Q: The target is a toxin from Paracoccaceae, or possibly one domain of it: MTKTIKWNAEKEKQLEEDTTRSHVSFPDCVIAIEEGRVLNNLAHPTRENQRILILNIEDYAYVVPYVLEEDGSWFLKTVFPSRKHTALYLTREKP

The starting binder is a nanobody: QVQLVESGGGSVQAGGSLRLSCAASGTIDSVDRMGWFRQAPGKEREGVAALEVFTGTTYYADSVKGRFTVSLDNAKNTVYLQMNSLKPEDTALYYCAAKEFSFDADGIFDGFDYWGQGTQVTVSA

A model of the two together, with the target as the first chain:
Amino acid sequence: MTKTIKWNAEKEKQLEEDTTRSHVSFPDCVIAIEEGRVLNNLAHPTRENQRILILNIEDYAYVVPYVLEEDGSWFLKTVFPSRKHTALYLTREKP
Amino acid sequence: QVQLVESGGGSVQAGGSLRLSCAASGTIDSVDRMGWFRQAPGKEREGVAALEVFTGTTYYADSVKGRFTVSLDNAKNTVYLQMNSLKPEDTALYYCAAKEFSFDADGIFDGFDYWGQGTQVTVSA
Repeated sequence: MTKTIKWNAEKEKQLEEDTTRSHVSFPDCVIAIEEGRVLNNLAHPTRENQRILILNIEDYAYVVPYVLEEDGSWFLKTVFPSRKHTALYLTREKP
Repeated sequence: QVQLVESGGGSVQAGGSLRLSCAASGTIDSVDRMGWFRQAPGKEREGVAALEVFTGTTYYADSVKGRFTVSLDNAKNTVYLQMNSLKPEDTALYYCAAKEFSFDADGIFDGFDYWGQGTQVTVSA
């Protein structure tokens, strides 16, 4: 059973045209999710209805805010790289 | 880096309306909250309205509830403040502000990282 992942088409176009970020798109996020490259998936501690994915894409951490819709689908809002989360999840692990 | 440019301020009589705009540019994908603040002469700056970018949830100071509405146009990366039923006490310099994404627990009007220059709103009796 596959998860339904959705996003806004106008936002997708903005991300593709944005020269201030690497080449990560919503379809790239889908690939990472399907391949199990999810570093974390959690609710925001103080903001209602805000969920956050942390994805490993080409050995870098990406933050993907999303909303869980009533039908169980994940509606992705944006994607951006995070140096903090790369350091946290990918470059060091100690018990 | 995020840049914020306000517009729409002016003078209006009590009971009137104004709509403020704030255009955001730069590295805006990591911005998760937009807000409006105001500062009247001799007073501390106070939060007026805020919007969570990713969920659309809005918050208002008690003094403006029912009269002010904050909204976001994602296509233009512009946040608006519709101000209706204006009162002389709404006279202030109004600032747009933006907050970087954070997992930290935060107050509604705390920790804004980027600020506009402000636009003046003057309400005559």

Where do they meet?

A: The site combines hydrophobic target residues on strands, including L42, I52, V63 and F80, with a loop carrying R47 and a helix carrying K11. Numbering runs sequentially along each chain, not by an antibody scheme. None of these binders has been made or tested, so all structures and binding effects are predictions.

Q: Binder R33, in CDR1, sits near the like charge of target R47. What does R33H do?

A: Predicted affinity falls, and the starting design remains the running best. The variant has no reliably modelled pose, so contacts cannot explain why easing the apparent repulsion fails to help.

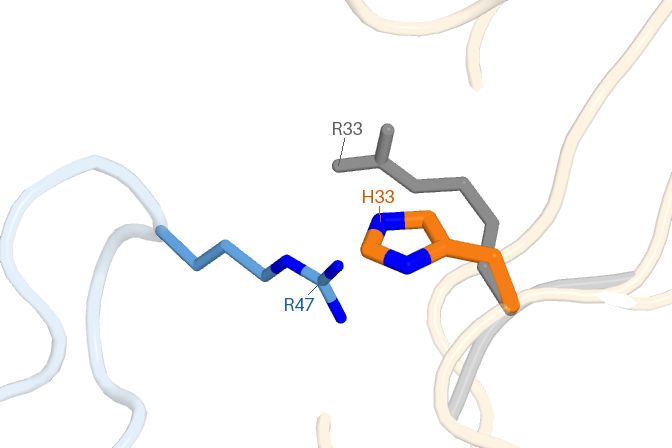
R33H laid onto the earlier pose near target R47, with the old side chain gray, the new one orange and target residues blue. Each close-up shows one of several predicted models, with close polar atoms joined by dashes; some don't hold up in repeat predictions, and the text doesn't count them.

Q: Binder D29 forms salt bridges with target K11 and R21 and a hydrogen bond to T78, but lies near D18. Binder A105, in CDR3, grazes target T46. What about D29Q with A105P?

A: The pair is expected to enhance affinity and becomes the running best. Q29 hydrogen-bonds to target K11 and T78 and rests against L15, while P105 settles against target T46. Glutamine may avoid repulsion from D18, and proline may stiffen CDR3, but neither can be credited alone.

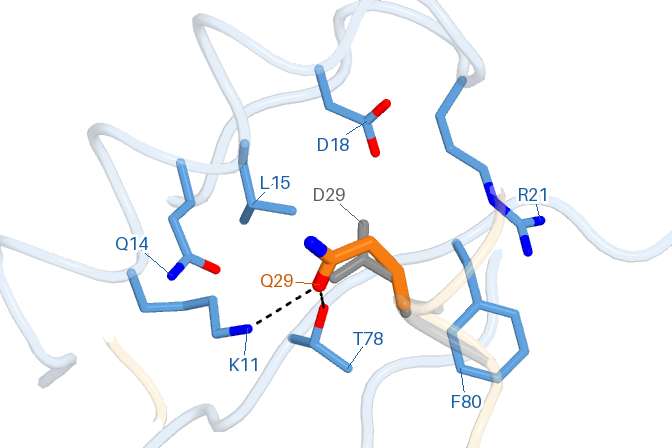
D29Q among target K11, Q14, L15, D18, R21, T78 and F80.

Q: In CDR2, binder F54 lies against target Q50, P65, K77 and T78. How does F54W fare?

A: It comes out ahead in the prediction and is carried forward. W54 keeps those contacts, reaches target F80 and makes a backbone hydrogen bond with K77. Binder Q29 also gains F80, though binder F103 loses target I54 and H85. The larger ring probably covers this surface better.

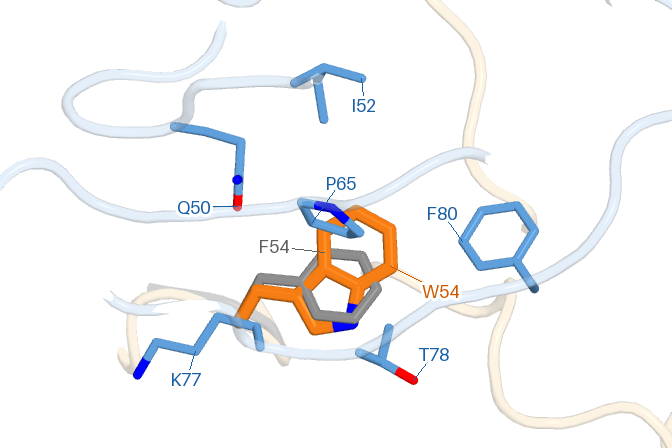
F54W with target Q50, I52, P65, K77, T78 and F80.

Q: Binder T57, also in CDR2, has no lasting contact with the target. What happens with T57S?

A: Predicted affinity falls sharply, so T57 stays. Serine makes no lasting contact either, and binder R33 stops leaning on target R47. The contacts hardly explain so large a loss; perhaps threonine's branching supports the shape of CDR2.

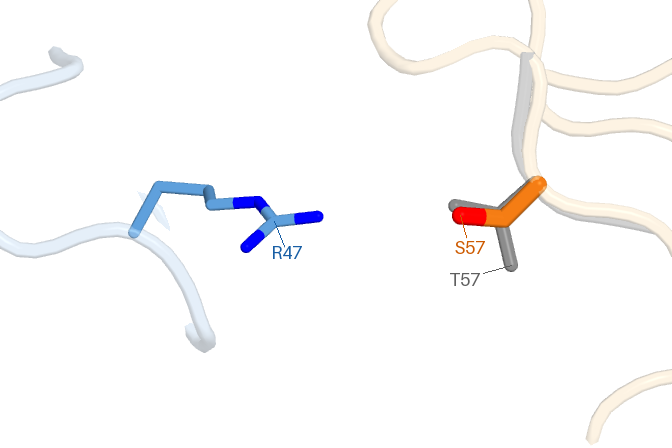
T57S near target R47, with the old binder laid onto the new pose.

Q: Binder T55 rests against target Q50. What does T55N do?

A: It is computed to be strongly unfavorable and is dropped. No dependable pose emerges, leaving the cause unclear.

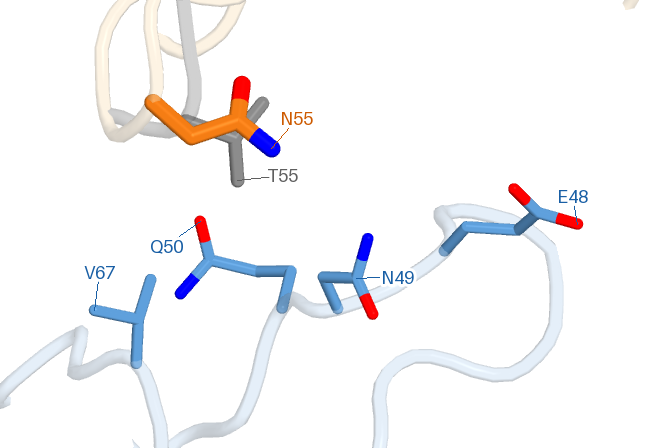
T55N laid onto the earlier pose, with target E48, N49, Q50 and V67.

Q: And P105R, where the binder's proline touches target T46?

A: That design comes out behind in the prediction, so P105 stays. Arginine still touches T46, but target R47 loses its packing with binder R33 and its salt bridge with binder D106. Added flexibility or positive charge may unsettle that neighborhood.

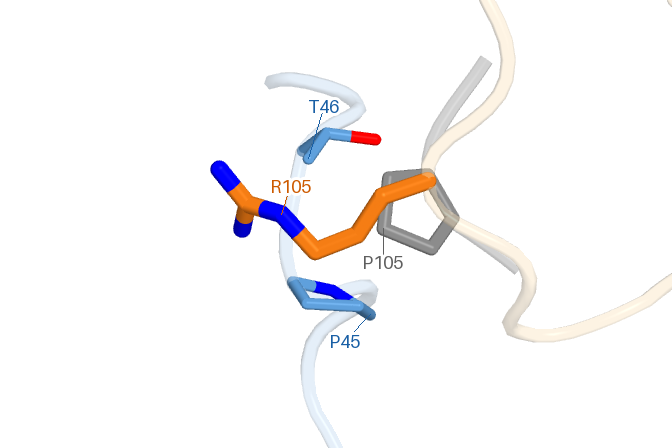
P105R beside target P45 and T46.

Q: Binder S30, in CDR1, sits against target F80. What about S30V?

A: It is expected to reduce affinity greatly, and serine is retained. The variant cannot be placed with confidence. One possibility is that a branched side chain lacks room here.

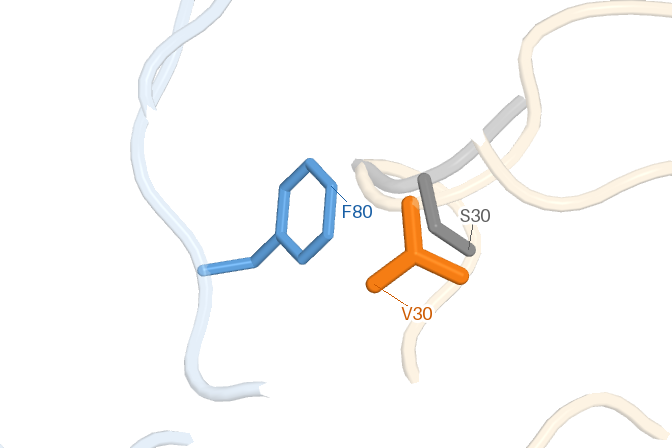
S30V beside target F80.

Q: In the running best, E52 of CDR2 lies along target R47 and forms a salt bridge with it. How does E52D compare?

A: Predicted affinity falls steeply, so E52 stays. The pose is uncertain, but since aspartate keeps the charge, its shorter reach is a plausible cause.

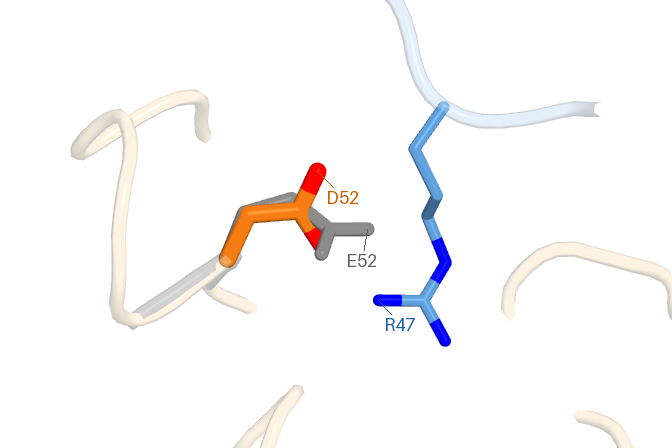
E52D laid onto the earlier pose near target R47.

Q: Binder F103, in CDR3, now contacts target L42, P45 and I52. What does F103L do?

A: Predicted affinity rises, making this design the running best. L103 keeps target L42 and P45 and trades I52 for H44. A smaller, still hydrophobic side chain may fit this stretch better than a flat ring.

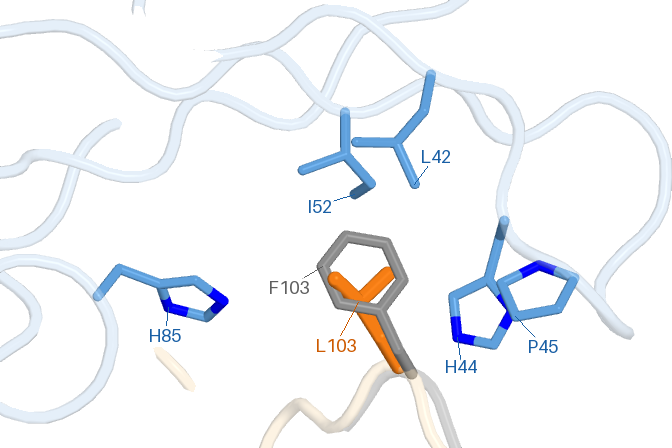
F103L with target L42, H44, P45, I52 and H85.

Q: What about E52N, at the binder glutamate that pairs with target R47?

A: It comes out far behind in the prediction and is set aside. N52 has no persistent target contact, and the pose shifts. Target R47 loses its salt bridge with binder D32 and its packing with binder R33, while binder Q29 loses a hydrogen bond to target Q14. Together with E52D, this suggests that glutamate's length matters, probably along with its charge.

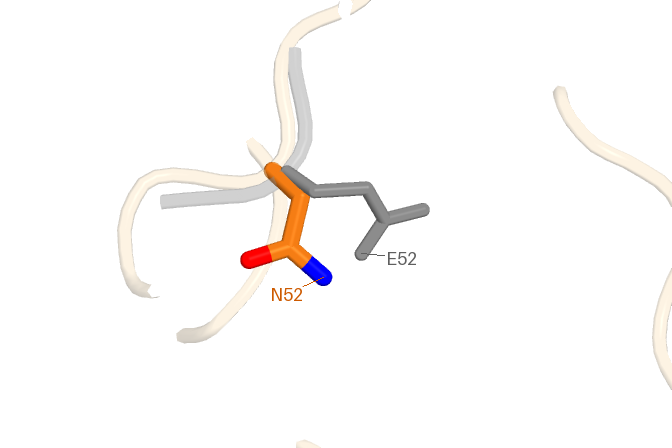
E52N, with the old binder laid onto the new pose.

Q: Binder T27, in CDR1, touches target R21, and binder P105 touches target T46. How do T27N and P105K fare together?

A: They are computed to be highly unfavorable, and neither is kept. There is no trustworthy pose, and their effects cannot be separated, although P105R also points against a flexible, positive side chain at 105.

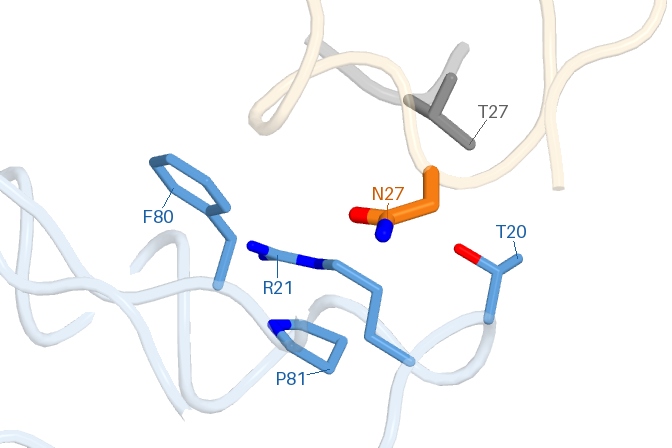
T27N with target T20, R21, F80 and P81.

Q: Binder T55 still rests on target Q50. What does T55N do with L103 present?

A: Predicted affinity falls, and T55 stays. Here N55 is modelled hydrogen-bonding to the backbone of target E48 instead of resting on Q50. That bond apparently does not repay the loss of threonine's fit.

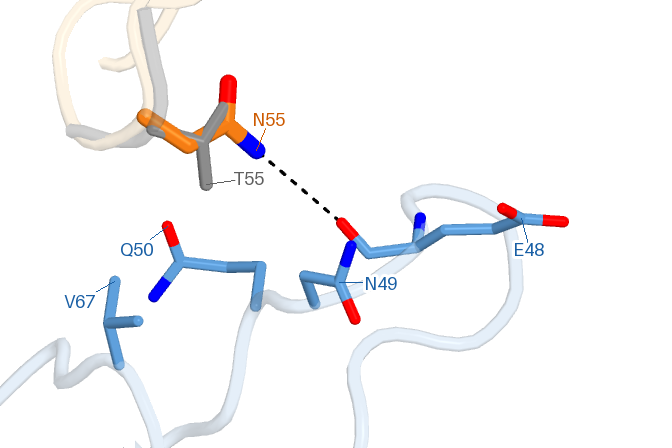
T55N with target E48, N49, Q50 and V67.

Q: Binder R33 leans on target R47 despite their like charges, and binder T55 on target Q50. What about R33T with T55P?

A: The pair is expected to reduce affinity substantially, leaving the running best unchanged. No clear binding pose is found. Proline might distort CDR2, or threonine might be too short to reach R47, but neither is isolated.

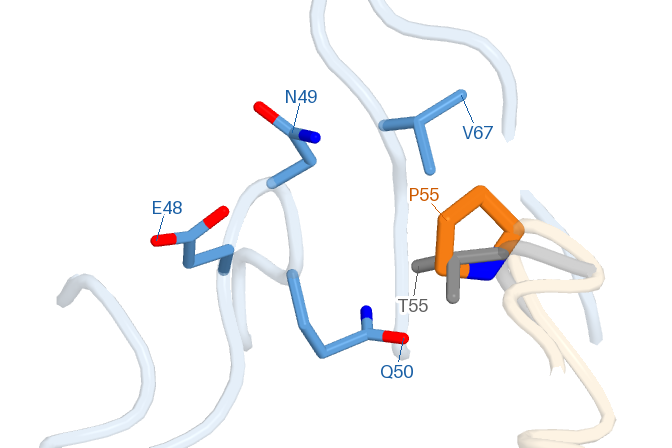
T55P laid onto the earlier pose, with target E48, N49, Q50 and V67.

Q: R33E reverses the binder's charge beside target R47, and L103A shortens the side chain touching target L42, H44 and P45. What is their joint effect?

A: Predicted affinity falls a long way, and both are discarded. The pose is unresolved. Any new attraction to R47 may be outweighed by lost packing at either position.

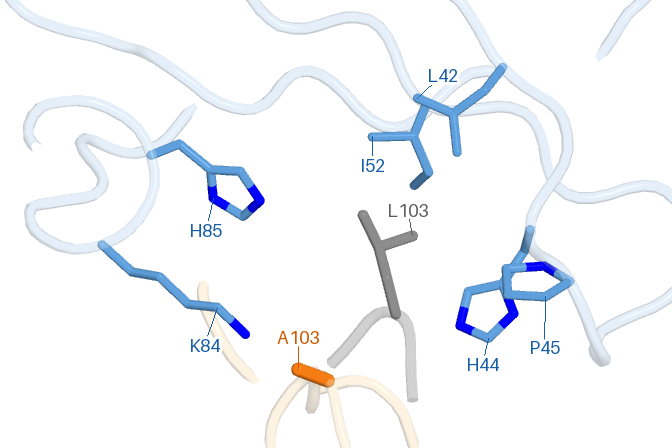
L103A laid onto the earlier pose, with target L42, H44, P45, I52, K84 and H85.

Q: How about S30E, at the binder serine against target F80?

A: This design lands far behind in the prediction, so S30 stays. It too lacks a reliable pose. Valine and glutamate differ chemically but both exceed serine in size, which suggests limited space.

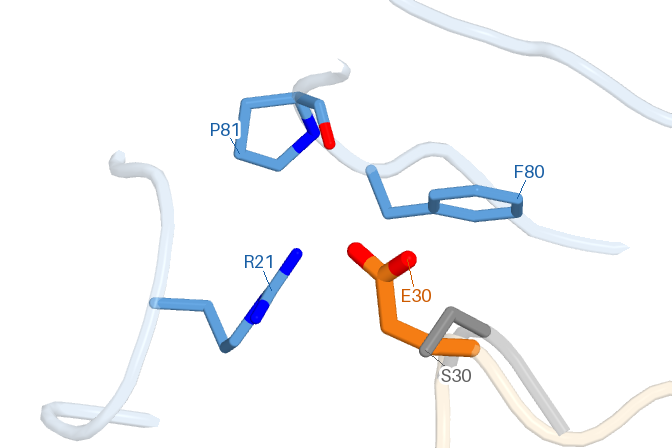
S30E laid onto the earlier pose, with target R21, F80 and P81.

Q: Binder T27 touches target R21, while binder Q29 hydrogen-bonds to target K11, Q14 and T78 and lies against L15 and F80. What do T27E and Q29L do?

A: Together they are computed to be very unfavorable and are not kept. E27 only brushes target R83, and L29 only skims target S22 and F80. Binder R33 loses its packing with target R47, and binder L103 loses target H44 and P45. Leucine's side chain cannot replace glutamine's hydrogen bonds, a likely cost, though T27E may contribute too.

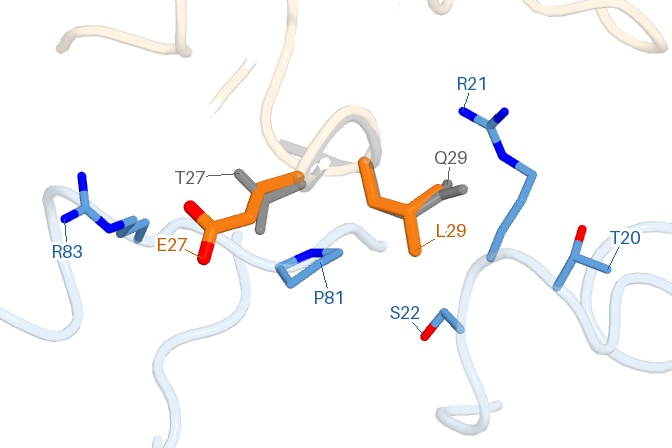
Q29L and T27E near target T20, R21, S22, P81 and R83, with the old binder laid onto the new pose.

Q: Which design is best overall?

A: The one carrying the substitutions D29Q, F54W, F103L and A105P: QVQLVESGGGSVQAGGSLRLSCAASGTIQSVDRMGWFRQAPGKEREGVAALEVWTGTTYYADSVKGRFTVSLDNAKNTVYLQMNSLKPEDTALYYCAAKEFSLDPDGIFDGFDYWGQGTQVTVSA

Its predicted affinity is far above that of the start, and its interface is modelled with confidence.

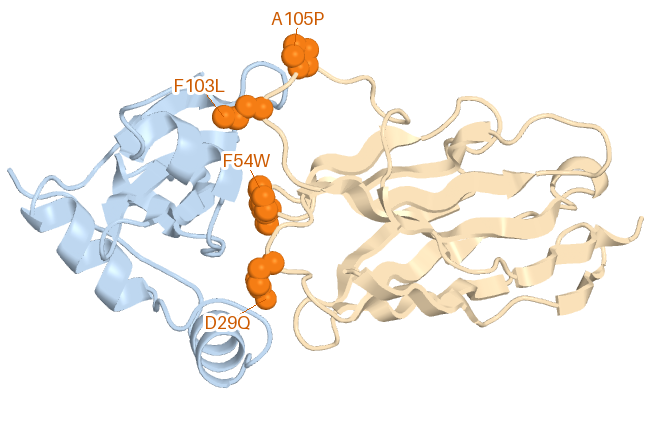
The whole final complex, with the target pale blue, the binder pale orange and side chains that differ from the start as orange spheres.

Q: What does this target want from a binder?

A: In CDR1, the predictions favor a neutral hydrogen-bonding side chain, Q29, facing target K11, Q14 and T78, and a small S30 against F80. In CDR2, they favor a broad aromatic, W54, spanning target Q50, P65, K77, T78 and F80, with threonines at binder positions 55 and 57.

In CDR3, they favor hydrophobic cover: F101, never varied, on target I52, V63 and F80; L103 on target L42, H44 and P45; and P105 on target T46, though its gain is seen only alongside Q29. Target R47 is held by salt bridges from binder D32 and E52 and by packing from binder R33.

The predictions argue against enlarging binder residue 30, shortening 52, placing asparagine at 55 or adding a flexible positive side chain at 105. They also discourage assuming that a residue is dispensable because it sits near a like charge, as binder R33 does, or makes no lasting contact, like binder T57.